# Designing a nanobody against a DUF3006 protein

The target is a DUF3006 domain-containing protein from Halobacteria.

Target sequence: MSATYTAVLDRIVDGETAVLLLEEDESVREERTVPVADLPEAGRHEGAVFELEVTEDSILEATYRPDAERERRERMQDRFDDLSERLSDE

Starting nanobody, numbered sequentially along the chain: QVQLVESGGGMVQPGGSLRLSCAASGFSISILRLSWVRRAPGKGPEWVSTIEPDGSTTSYAESVEGRFTISRDNAKNTLYLQMNSLKPEDTALYYCAKAYDIGGTLLFEYWGQGTQVTVSS

Co-folded model of the target and the binder:
């Protein structure tokens, strides 16, 4: 049985192992590890966003989503900027 | 609903200590890289400290190294910041957040509302 999740590459350990955080409803539900070489080359960096097809035991397919990565990074920066503006307004 | 809630702030004299807490609800912190970030009056946010999910690696801004200690208790789903030898320049609103390290630049999600620390005579 497989399911599709959005995942973010959280960190690369020893230059060899990618740790992906799988998300459901924008909440992290679990982590999975995969050899970094098994990921699409363009997405071999922290912050990369993937669409994963997974089973309980394995990752069947990983699709790199550069537009989703950019949108996610922009949302994080916008939130950061909103906090700065709130303090300035006082 | 995912929420981080900071507490433990207050007013303290220079040289004093405080311990901040960051409690998570709606998700588990056990697999998250977490950071403390502070905002002093009239300034933008400043990274303070980061702890990796297993607690084995911690890092600190130069301005706080040796005085602050980040820790986590995954069983209580809580992040901590022990602040010792406090200085007036440590006065700020302190937030906890999930950290991502992207090309050497930290970005943050799941911000709390912050807890105020005031260091003043």
């Amino acid at each position: 049985m497989s399911a599709t999740y959005t995942a973010v590459l959280d960190r690369i350990v020893d230059g060899e192992t990618a740790v992906l955080l799988l998300e459901e409803d924008e909440s992290v539900r679990e982590e999975r590890t995969v050899p970094v070489a098994d990921l699409p080359e363009a997405g071999r960096h922290e912050g990369a966003v993937f669409e994963l097809e997974v089973t309980e035991d394995s990752i069947l397919e990983a699709t790199y989503r550069p537009d989703a990565e950019r949108e996610r990074r922009e949302r994080m920066q916008d939130r950061f900027d909103d906090l700065s503006e709130r303090l300035s307004d006082e | 609903q995912v929420q981080l809630v900071e507490s433990g702030g207050g007013m303290v004299q220079p040289g004093g200590s405080l311990r901040l807490s960051c409690a998570a609800s709606g998700f588990s912190i056990s697999i998250l890289r977490l950071s403390w970030v502070r905002r002093a009056p009239g300034k933008g946010p400043e990274w303070v400290s980061t702890i990796e999910p297993d607690g084995s690696t911690t890092s600190y801004a130069e301005s706080v190294e040796g005085r602050f200690t980040i820790s986590r208790d995954n069983a209580k789903n809580t992040l901590y910041l022990q602040m010792n030898s406090l200085k007036p320049e440590d006065t700020a609103l302190y937030y906890c957040a999930k950290a991502y390290d992207i090309g050497g630049t930290l970005l943050f999600e799941y911000w709390g509302q912050g807890t105020q620390v005031t260091v003043s005579s």

All structures and binding outcomes here are computed predictions, and none has been measured.

## Leu32 to Met

Problem: Does Leu32 to Met, in the binder's CDR1 loop, improve the starting design?

Solution: The calculation is essentially indifferent, so the starting design remains the current lead. Met keeps the contact with target Val28 and reaches Leu21, while binder Phe27 and Tyr110 also gain contacts. These additions bring no clear advantage.

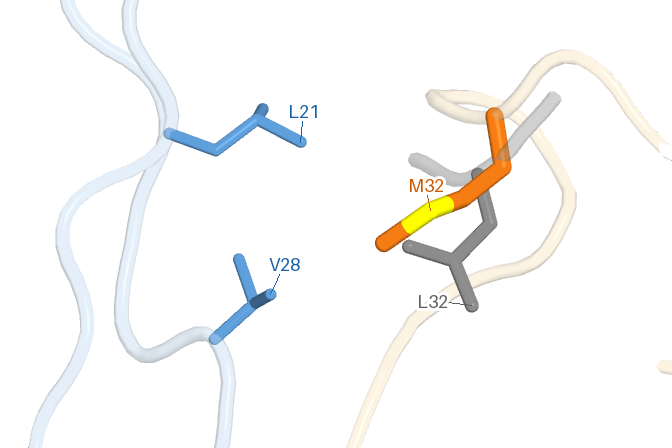
Leu32 to Met beside target Leu21 and Val28, with the old side chain gray, the new one orange and target residues blue. Throughout, dashed lines are the polar contacts of just the one model drawn; the discussion ignores those that don't recur across predictions.

## Arg33 to Tyr

Problem: How does Arg33 to Tyr fare in CDR1?

Solution: It is disfavored. Arg only grazes target Asp10, Arg11 and Glu46, yet the candidate has no reliable pose. A positive charge may suit the two nearby acids.

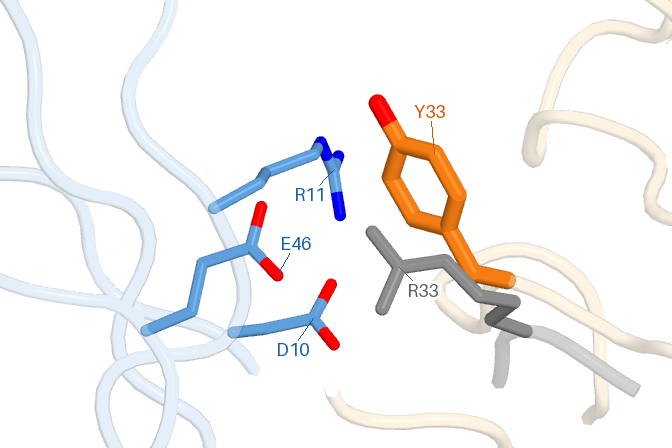
Arg33 to Tyr near target Asp10, Arg11 and Glu46.

## Lys98 to Tyr

Problem: What follows from Lys98 to Tyr in CDR3?

Solution: The calculation disfavors it. Lys forms a salt bridge with target Asp10, which neutral Tyr cannot reproduce. That loss may matter, though the new pose is uncertain.

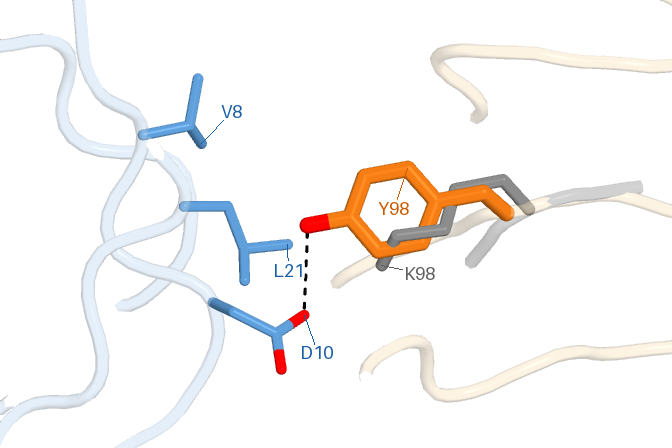
Lys98 to Tyr near target Val8, Asp10 and Leu21.

## Leu107 to Tyr

Problem: Does Leu107 to Tyr help in CDR3?

Solution: It is strongly favored and becomes the current lead. Both side chains rest against Arg73 and Met76 on a target helix. With the partners unchanged, the gain plausibly comes from a broad ring covering the methionine and the arginine's long side chain better.

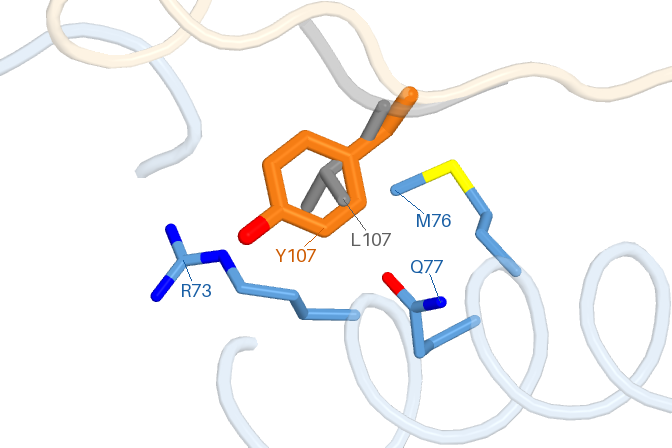
Leu107 to Tyr beside target Arg73, Met76 and Gln77.

## Tyr107 to Trp

Problem: What does enlarging this ring, Tyr107 to Trp, do?

Solution: Neither residue is clearly favored, and Tyr stays. Trp retains target Arg73 and Met76 and adds Gln77, suggesting that one ring already covers the useful surface.

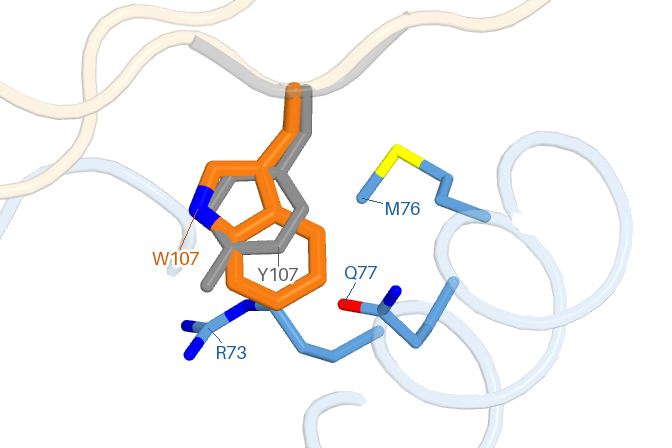
Tyr107 to Trp beside target Arg73, Met76 and Gln77.

## Arg33 to Ser, Tyr107 to Arg, Tyr110 to Arg

Problem: How do Arg33 to Ser, Tyr107 to Arg and Tyr110 to Arg fare together?

Solution: The calculation strongly disfavors them. In the current lead, Arg33 pairs with target Asp10, Tyr107 covers the target helix, and Tyr110 touches target Val28. The candidate cannot be placed confidently, and any of the replacements could be responsible.

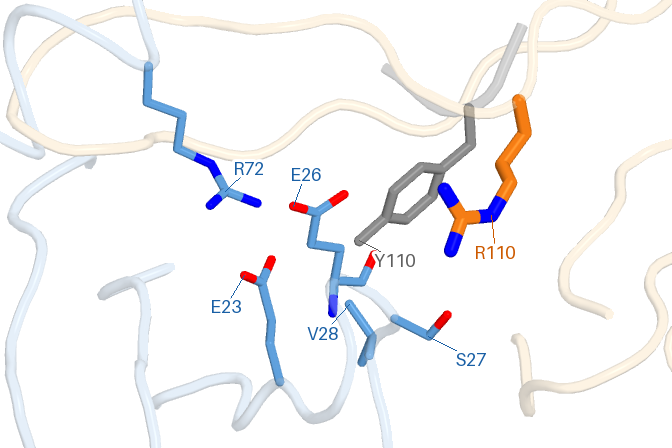
Tyr110 to Arg, overlaid on the earlier pose, near target Glu23, Val28 and Arg72.

## Phe108 to Leu

Problem: What is the effect of Phe108 to Leu in CDR3?

Solution: It is heavily disfavored. Leu still meets target Phe80, but may fit it less well than an aromatic ring does. Contacts also shift elsewhere: binder Arg33 moves its salt bridge from target Asp10 to Glu46, and binder Tyr100 loses its hydrogen bond to target Arg72.

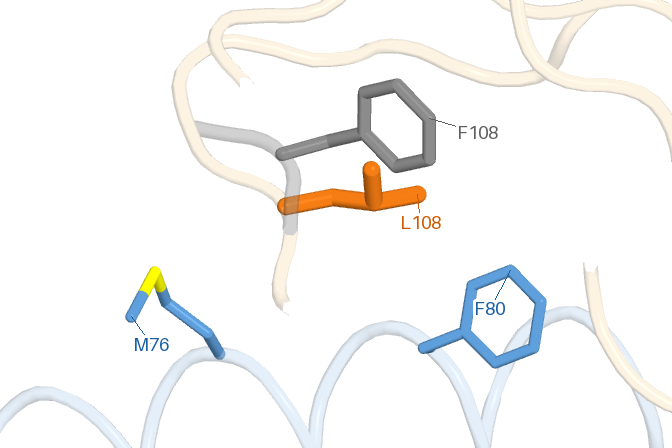
Phe108 to Leu beside target Met76 and Phe80.

## Ile102 to Val

Problem: Does CDR3 benefit from Ile102 to Val?

Solution: This candidate is disfavored. Ile lies against target Gly47, whereas Val meets His45. Binder Arg33 again switches acids, and Tyr100 loses its hydrogen bond. The shorter side chain may seat the loop differently.

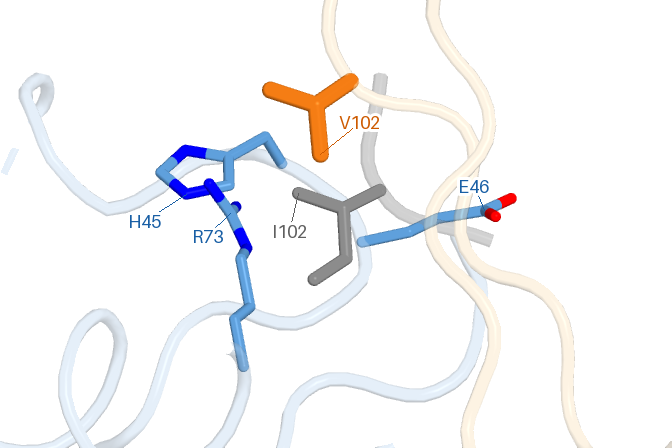
Ile102 to Val near target His45, Glu46 and Arg73, with the old binder overlaid on the new pose.

## Tyr107 to Gln

Problem: How does Tyr107 to Gln compare with the current lead?

Solution: The calculation disfavors it by a wide margin. Gln keeps target Met76 but loses Arg73, and binder Tyr110 leaves target Val28. A flexible amide seems a poor substitute for an aromatic face.

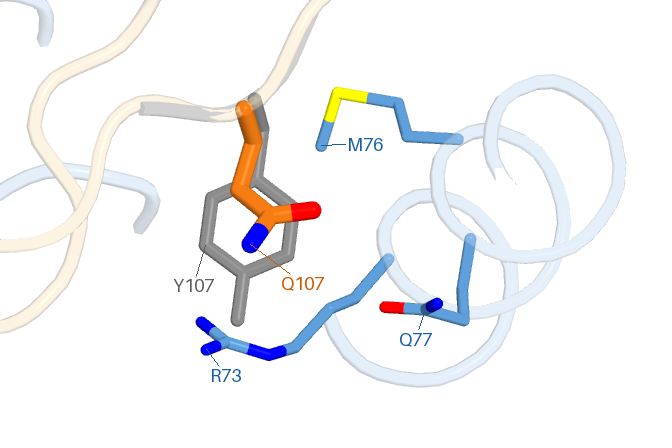
Tyr107 to Gln beside target Arg73, Met76 and Gln77.

## Ile31 to His, Asp101 to Lys, Tyr107 to Ile

Problem: What comes of combining Ile31 to His, Asp101 to Lys and Tyr107 to Ile?

Solution: The combination is strongly disfavored, with no dependable pose. In the current lead, Ile31 nestles against target Leu21, Val28, Glu30 and Glu31, while Asp101 only brushes target Glu46. Losing the ring at 107 may contribute, but its share cannot be separated.

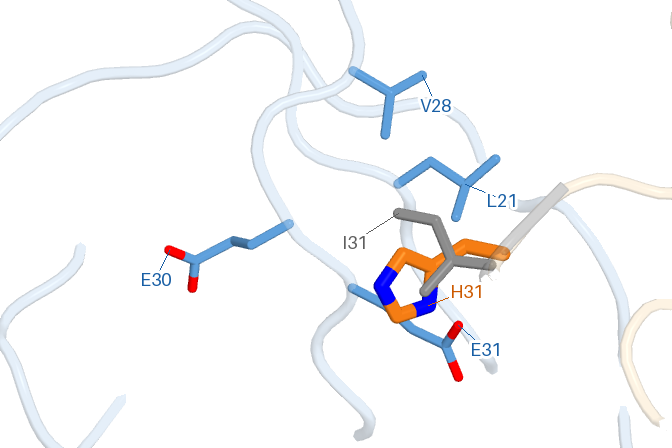
Ile31 to His among target Leu21, Val28, Glu30 and Glu31.

## Ile31 to Gly, Ala99 to Ile, Ile102 to Val

Problem: Do Ile31 to Gly, Ala99 to Ile and Ile102 to Val help?

Solution: They are heavily disfavored, and the pose is uncertain. Gly removes the side chain lying on the target's strands, Ile adds bulk where Ala99 scarcely reaches target Asp10, and Val102 is already disfavored alone.

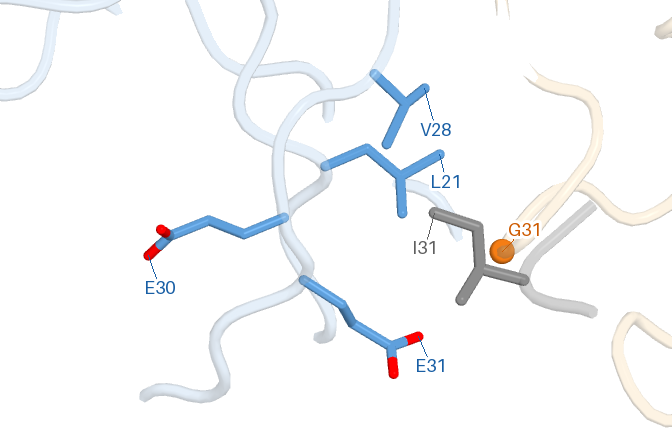
Ile31 to Gly among target Leu21, Val28, Glu30 and Glu31.

## Ile31 to Arg, Leu32 to Pro, Gly103 to Pro

Problem: How does the binder respond to Ile31 to Arg, Leu32 to Pro and Gly103 to Pro?

Solution: The calculation strongly disfavors this candidate and cannot place it reliably. Both original CDR1 residues touch target Val28, and Gly103 skims target Glu46. Added charge could spoil the packing, and prolines could distort the loops.

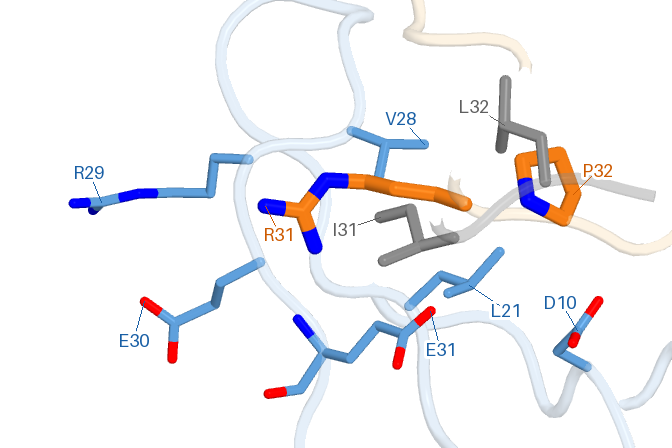
Ile31 to Arg and Leu32 to Pro near target Leu21, Val28 and Glu30.

## Tyr100 to Trp

Problem: What happens with Tyr100 to Trp in CDR3?

Solution: The calculation favors it, making it the current lead. Trp keeps target Val8 and Met76, gives up the hydrogen bond to Arg72, and adds Asp10 and Leu21. Wider packing between the target's strands and helix appears to outweigh the lost bond.

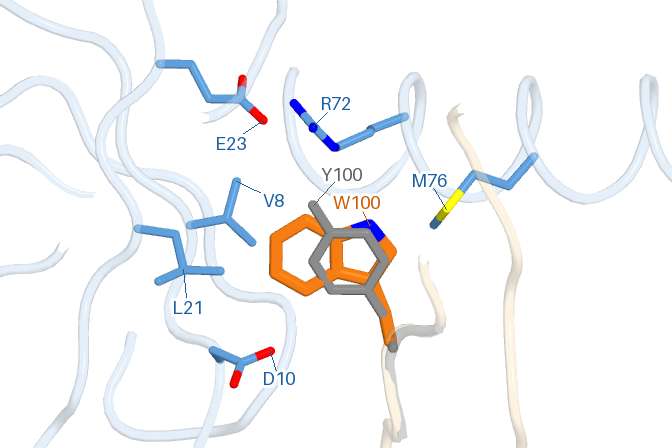
Tyr100 to Trp among target Val8, Asp10, Leu21, Arg72 and Met76.

## Gly26 to Asn, Arg33 to Tyr, Phe108 to Trp

Problem: Do Gly26 to Asn, Arg33 to Tyr and Phe108 to Trp improve the current lead?

Solution: Together they are strongly disfavored. Position 26 loses a backbone hydrogen bond to target Arg29, and Tyr33 rests on target Asp10 and Arg11 without a salt bridge. Trp108 retains target Phe80, but binder framework residues Arg39 and Tyr95 lose target Leu83. No single cause is isolated.

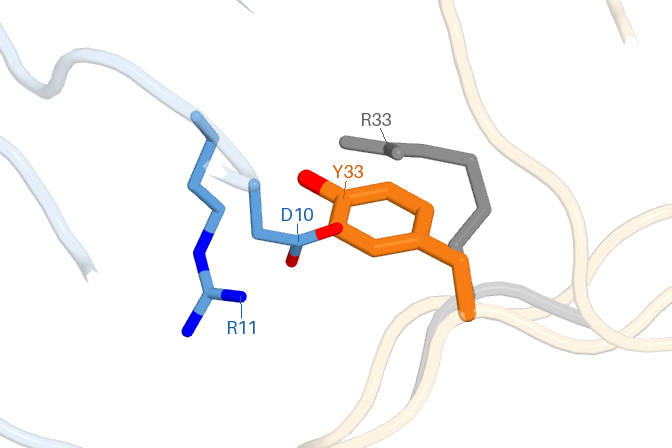
Arg33 to Tyr beside target Asp10 and Arg11.

## Ile31 to Gly, Trp100 to Tyr, Ile102 to Val

Problem: What results from Ile31 to Gly, Trp100 to Tyr and Ile102 to Val?

Solution: The set is heavily disfavored and yields no trustworthy pose. Each replacement shrinks a packing side chain, probably reducing coverage around target Val28, Leu21 and Gly47.

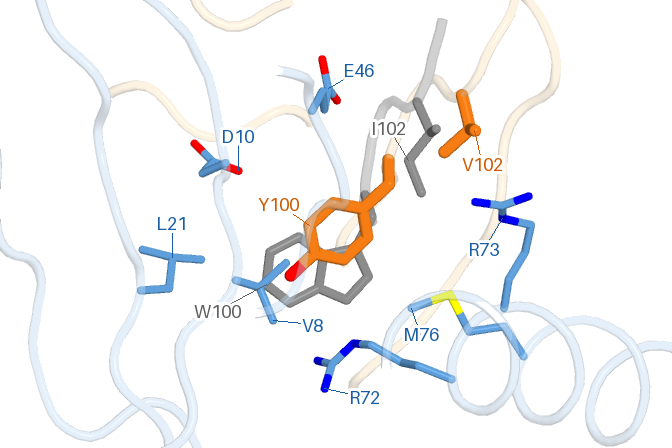
Trp100 to Tyr and Ile102 to Val near target Val8, Leu21, Glu46 and Met76.

## Leu32 to Thr, Asp101 to Asn, Ile102 to Met

Problem: How do Leu32 to Thr, Asp101 to Asn and Ile102 to Met fare?

Solution: The calculation favors them, and all three enter the current lead. Thr keeps target Val28, and Asn removes a negative charge near target Glu46, possibly easing repulsion. Met retains target Gly47 and Arg73 while trading Glu46 for Met76. The gain belongs to the group, and comes despite losses that include binder Lys98's salt bridge to target Asp10.

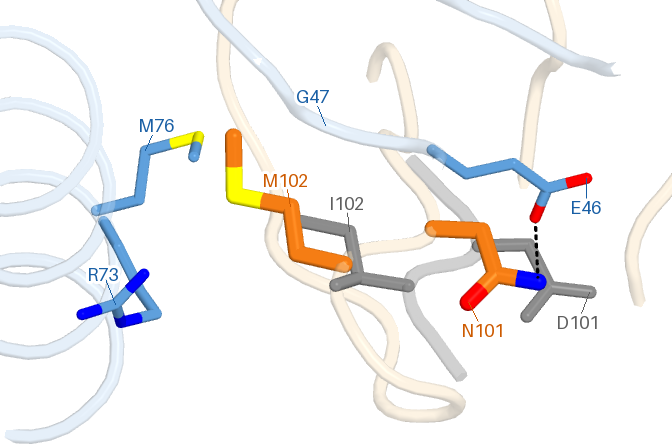
Ile102 to Met and Asp101 to Asn near target Glu46, Gly47, Arg73 and Met76.

## What the predictions favor

The best design carries Leu32 to Thr, Tyr100 to Trp, Asp101 to Asn, Ile102 to Met and Leu107 to Tyr. It is strongly favored over the start, with a confidently predicted interface.

Final sequence: QVQLVESGGGMVQPGGSLRLSCAASGFSISITRLSWVRRAPGKGPEWVSTIEPDGSTTSYAESVEGRFTISRDNAKNTLYLQMNSLKPEDTALYYCAKAWNMGGTLYFEYWGQGTQVTVSS

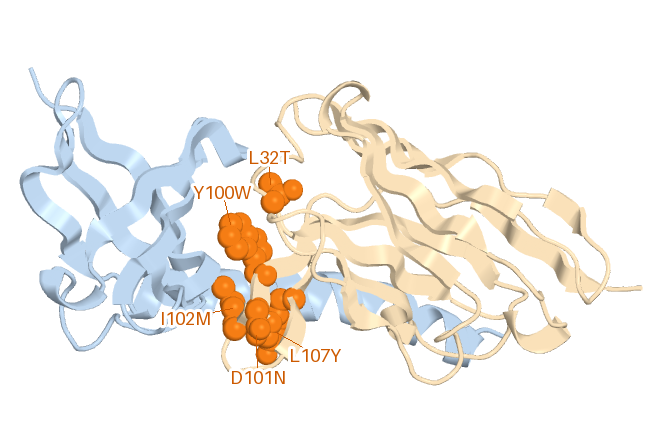
The final complex, with the target pale blue, the binder pale orange and changed side chains as orange spheres.

The predictions favor aromatic side chains in CDR3: Trp100 spanning the target's strands and Met76, Tyr or Trp at 107 against target Arg73 and Met76, and Phe108 against target Phe80. Binder framework residues Pro45 and Trp111 extend this packing to target Leu83.

Around that core, the favored designs keep hydrophobic Ile31 on the target's strands and positive Arg33 near target Asp10. Binder position 102 suits Ile, or Met alongside Thr32 and Asn101. Lys is preferred to Tyr at 98, although its salt bridge is absent from the final model.

The predictions argue against removing the rings at 107 or 108, shortening 102 to Val, or placing Tyr at 33. Combinations that replace Ile31, including one with loop prolines, also fare badly, though their individual effects remain unknown.